# Shaping a nanobody against a DUF4406 protein

The target was a DUF4406 domain-containing protein from Sphingobacteriaceae, and the binder was a 124-residue nanobody.

Target sequence: MNKPKLYISGAITGKPDLNRTKFANATKTFRDLGYIVVNPHEICYDLKEDEWNQCMRRCIIALMDCDTVILLDDWQSSTGATVEYQLAFGIGMEVFNIDLFLKCIQP

Starting nanobody: EVQLVESGGGLVRAGGSLRLSCAASLRSFSLDDISLGWFRQDPGKEREFVAAIEGALGYTSYPDSVKGRFTISKDNARNAVYLQMNNLKPEDTAVYYCAVSLSLTLRRDRFRYWGQGTQVTVSS

The site combined helical residues, including W75, Y85, Q86, F89 and L100, with a strand running through E94, V95, F96 and N97. The nanobody's CDR1 lay near target L100 and K103, CDR2 faced Y85 and its neighbors, and CDR3 ran along the strand. Numbering is sequential along each chain and follows no antibody scheme.

Every structure and effect on binding here was computed, and none was measured. Each round tested one swap in the nanobody against the working design, the best one up to that point.

Round 1. With R110K in CDR3, the complex was predicted to form about as readily as before. Lysine kept arginine's packing and salt bridge with target E94, although binder S103 lost its hydrogen bond to that glutamate. Either positive side chain seemed adequate, and R110 stayed.

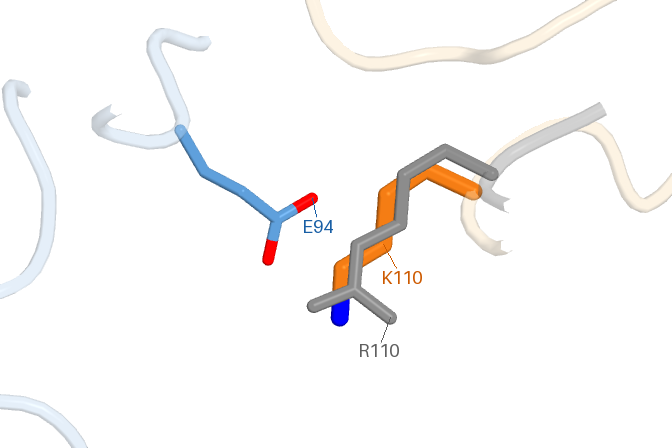
R110K beside target E94, with the old side chain in gray, the new one in orange and target residues in blue. The close-ups each come from a single predicted structure, whose polar contacts are dashed; the text follows the consensus of the predictions, so the two can differ.

Round 2. What Y59V in CDR2 did to predicted binding was weaken it. Tyrosine had hydrogen-bonded to target Q86 and rested against F89, while valine kept only the F89 contact. Binder L57 also lost touch with Q86. A short, wholly nonpolar side chain may have been a poor neighbor for that glutamine, and the swap was dropped.

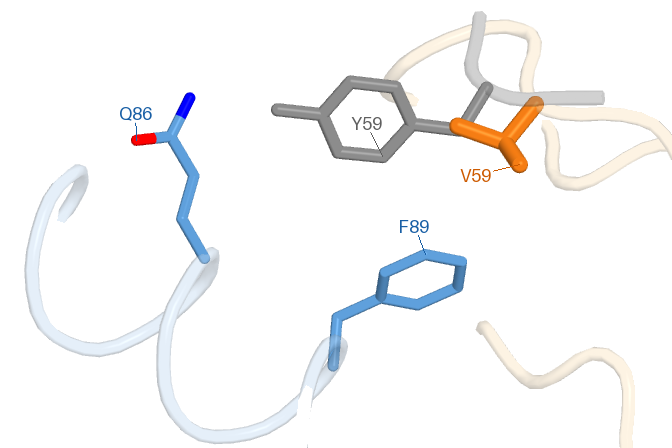
Y59V with target Q86 and F89.

Round 3. Swapping in L102F in CDR3 left a nanobody expected to bind much like the working design. Leucine had touched target C104, and the larger ring reached F96 and L100 as well. The extra hydrophobic contact brought no clear benefit, so leucine remained.

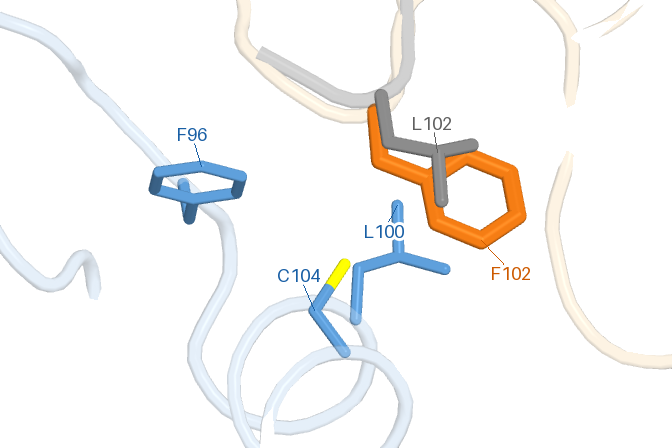
L102F among target F96, L100 and C104.

Round 4. For L57I in CDR2, the computed outlook was neutral. Isoleucine held on to target Y85 but gave up leucine's contact with Q86, and binder Y59 lost its hydrogen bond there too. These contacts with Q86 looked dispensable, and the working design stood.

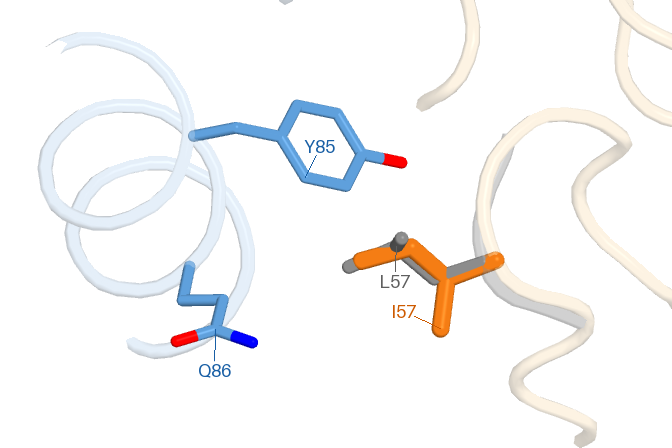
L57I next to target Y85 and Q86.

Round 5. The nanobody bearing L104V in CDR3 was predicted to stick less well than the working design. Like leucine, valine lay against target Y85 and V95 and made a backbone-to-backbone hydrogen bond with V95. The smaller side chain probably filled this hydrophobic spot less completely, and binder A56 also slipped off Y85. The swap was discarded.

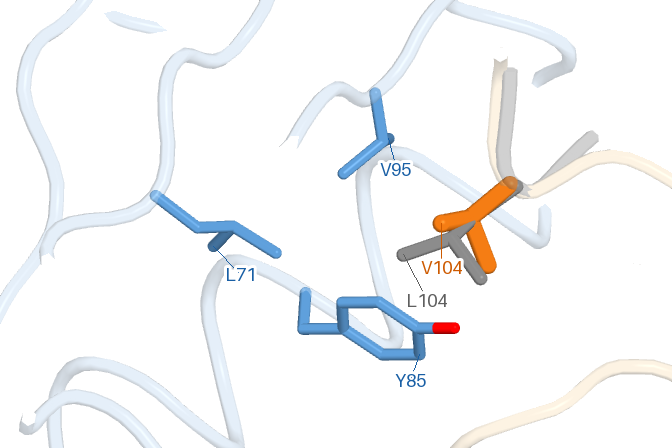
L104V with target L71, Y85 and V95.

Round 6. With S103V in CDR3, the complex was expected to form less readily. Serine had hydrogen-bonded to target E94 and the backbone of V95 while touching F96. Valine sat against E94 and F96 but had no hydroxyl to offer, which likely mattered beside such polar groups. Serine stayed.

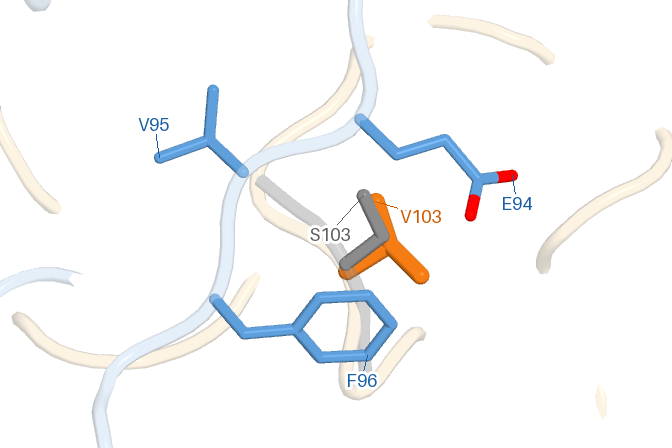
S103V against target E94, V95 and F96.

Round 7. The modelled effect of L57Y was to strengthen binding. Leucine had touched target Y85 and Q86, whereas tyrosine met W75 and Y85. Elsewhere, the backbone of binder D33 gained a hydrogen bond to target N97, and binder Y59 settled against Q86. The gain could have come from the new ring or from these wider adjustments. Y57 entered the working design.

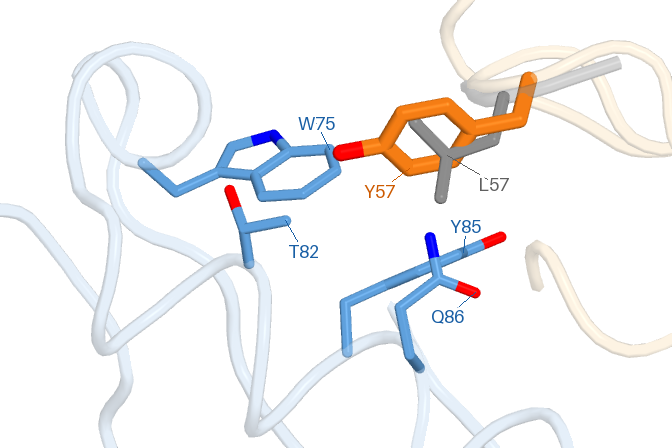
L57Y among target W75, T82, Y85 and Q86.

Round 8. Swapping in S103L gave a weaker predicted binder. Leucine pressed against target E94 and F96 but forfeited serine's hydrogen bond to the V95 backbone. As with valine, binder R110 stopped packing against E94. A bulkier, greasy residue again seemed ill-suited to this stretch of strand, and it was set aside.

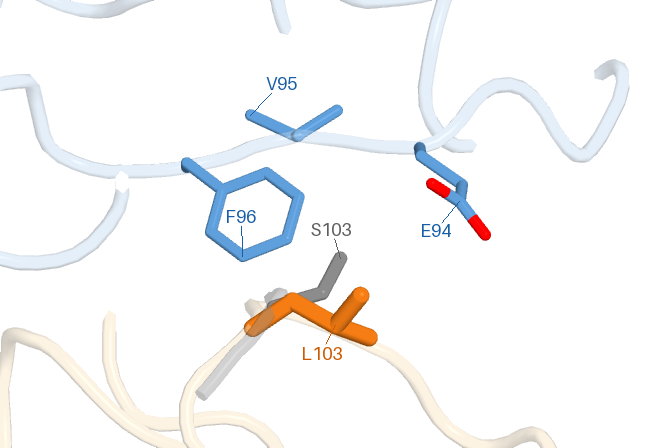
S103L against target E94, V95 and F96.

Round 9. The predicted outlook for Y59N was neutral. Asparagine kept the contact with target F89 but lost tyrosine's hydrogen bond and packing with Q86. That bond was therefore unlikely to be the whole explanation for valine's setback, and polarity itself may have counted. Y59 was retained.

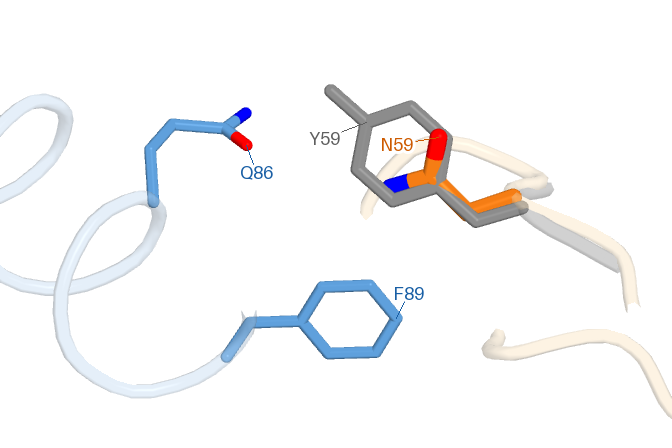
Y59N with target Q86 and F89.

Round 10. The nanobody bearing D33I in CDR1 was expected to stick about as well as the working design. The backbone hydrogen bond to target N97 gave way to packing against N97 and L100. It appeared to be an even trade, and aspartate stayed.

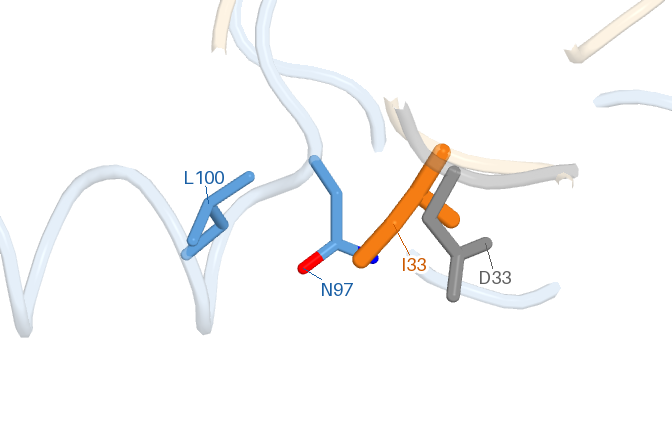
D33I near target N97 and L100.

Round 11. With S103D, the complex was predicted to form less readily. Aspartate preserved serine's hydrogen bond to the target's V95 backbone and its contact with F96, but placed a negative charge close to E94. Repulsion was the likely cost. Taken with valine and leucine, this suggested that the position needed something small, polar and uncharged, so serine remained.

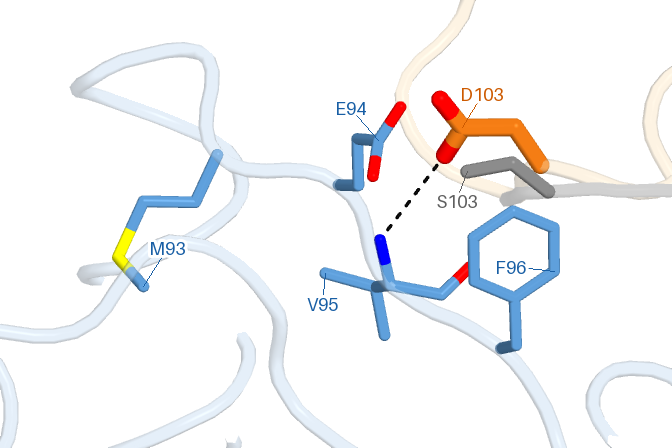
S103D with target M93, E94, V95 and F96.

Round 12. What L104F did to computed binding was strengthen it. Phenylalanine kept leucine's contacts with target Y85 and V95, including the backbone hydrogen bond, and extended to L71 and N97. The order of valine, leucine and phenylalanine suggested a hydrophobic hollow that rewarded fuller occupation. F104 was carried forward, even though binder S103 lost its bond to the V95 backbone.

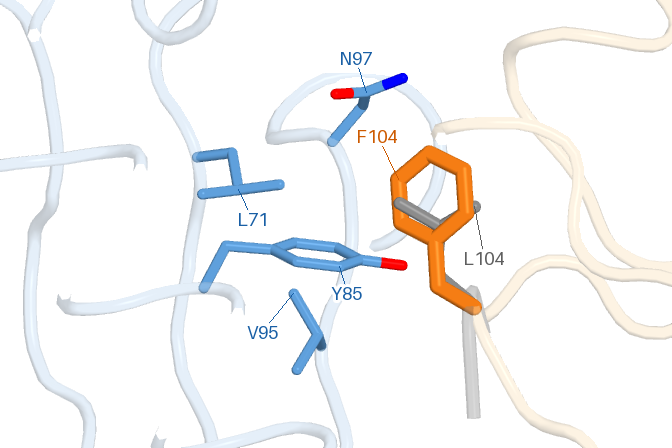
L104F among target L71, Y85, V95 and N97.

Round 13. Swapping in L106R in CDR3 produced a stronger predicted binder. Leucine had rested on target F89, and arginine spanned both F89 and G90. Binder S103 regained its hydrogen bond to E94, and T105 settled against that glutamate, while F104 lost contact with N97. Arginine formed no salt bridge, so its reach or a small shift of the loop may have been responsible. R106 joined the working design.

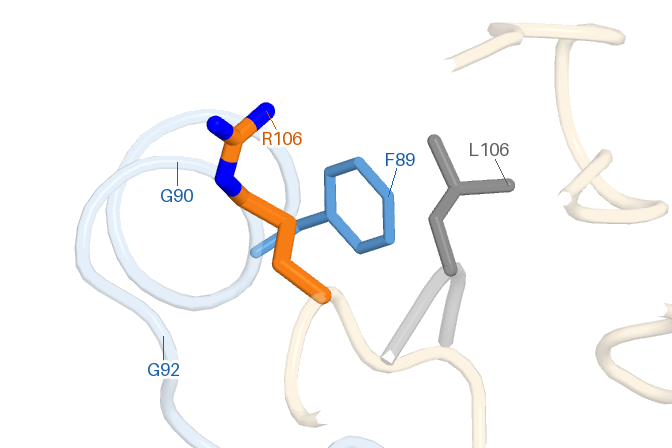
L106R beside target F89, G90 and G92.

Round 14. For Y57V, the modelled outlook was neutral. Valine kept tyrosine's contact with target Y85 and lost the one with W75, while the backbone of binder A56 picked up a hydrogen bond to Q76. That may have compensated, but either way a ring at 57 did not appear essential in this design. Tyrosine stayed.

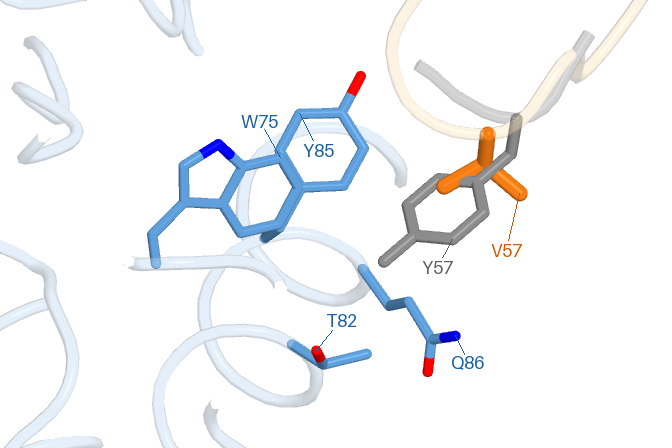
Y57V among target W75, T82, Y85 and Q86.

Round 15. The nanobody bearing E54Y in CDR2 was predicted to stick far worse than the working design. Tyrosine still touched target F89 but lost glutamate's hydrogen bond to Y85, and binder A56 came away from both W75 and Y85. The bulky ring probably removed a polar anchor and unseated the loop as well. E54 was kept.

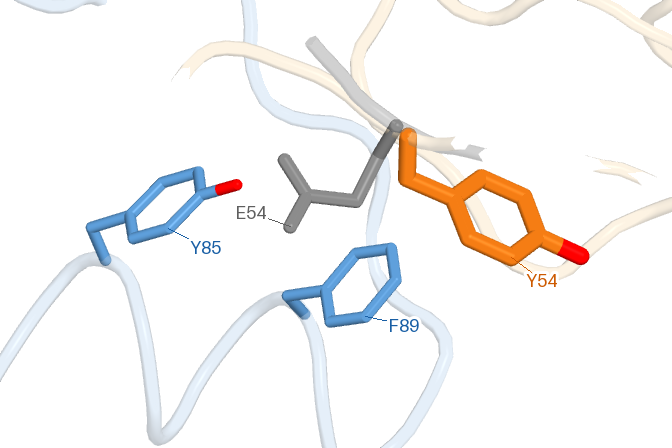
E54Y with target Y85 and F89.

Round 16. With Y59R, the complex was expected to form about as readily. Like tyrosine, arginine hydrogen-bonded to target Q86 and lay against F89, while binder Y57 took over the packing on Q86. This fitted a position tolerant of varied polar side chains, and the working design did not change.

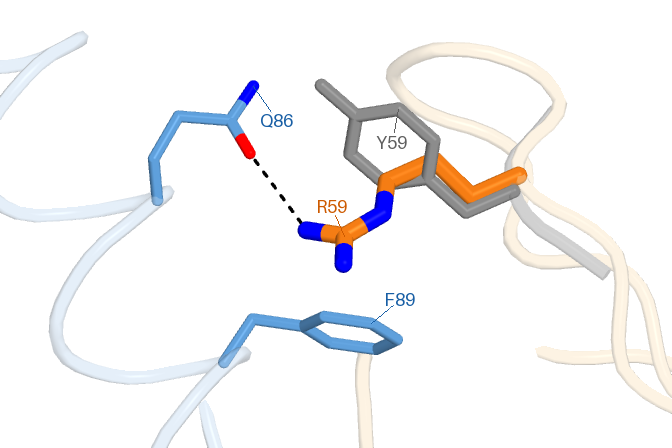
Y59R with target Q86 and F89.

Round 17. The predicted effect of T105R in CDR3 was to weaken binding sharply. Both threonine and arginine packed against target E94, and the new positive charge made no salt bridge with it. Binder R107 lost its contact with target G92, but the contacts did not explain so large a drop. Threonine stayed.

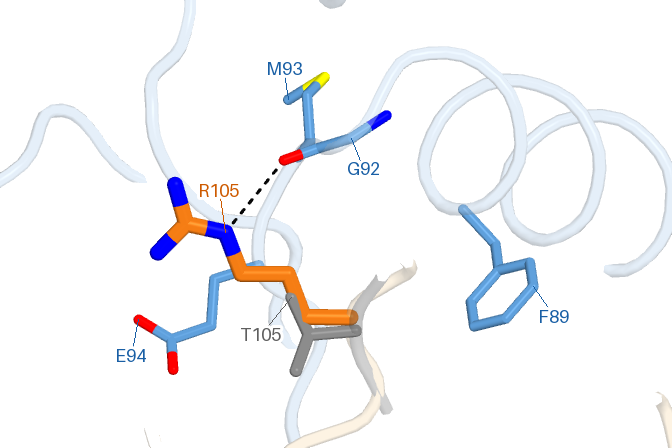
T105R near target F89, G92, M93 and E94.

The best design overall came from round 13 and carried L57Y, L104F and L106R. It was predicted to bind far better than the starting nanobody, and its interface was modelled with confidence.

Final nanobody: EVQLVESGGGLVRAGGSLRLSCAASLRSFSLDDISLGWFRQDPGKEREFVAAIEGAYGYTSYPDSVKGRFTISKDNARNAVYLQMNNLKPEDTAVYYCAVSLSFTRRRDRFRYWGQGTQVTVSS

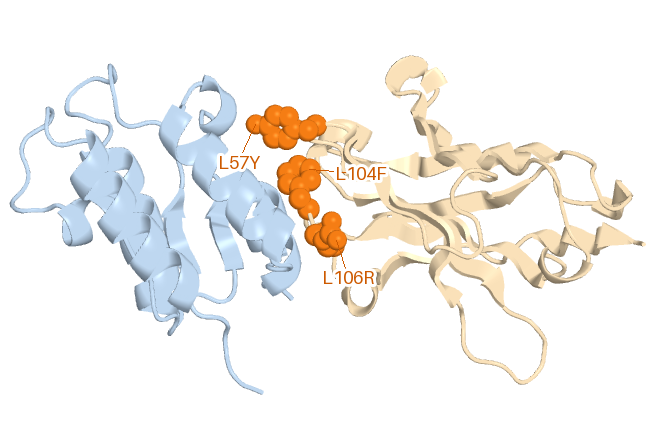
The final complex, with the target in pale blue, the binder in pale orange and side chains that differ from the start as orange spheres.

The predictions favored an interface carried by CDR3 along the target's strand and CDR2 around target Y85. In CDR3, they called for a large hydrophobic residue at 104, with phenylalanine meeting target L71, Y85 and V95. Beside it they preferred a small, neutral serine at 103, threonine at 105 and arginine at 106, while either arginine or lysine at 110 could pair with target E94. In CDR2, they favored glutamate at 54 to hydrogen-bond with target Y85, and a side chain with a polar group at 59. Tyrosine improved on leucine at 57, although valine later matched it.

The swaps to avoid, by the same predictions, were above all tyrosine at binder position 54 and arginine at 105, followed by greasy or acidic residues at 103 and valine at 59 or 104. Extra hydrophobic contact at 33 or 102 offered no clear predicted gain.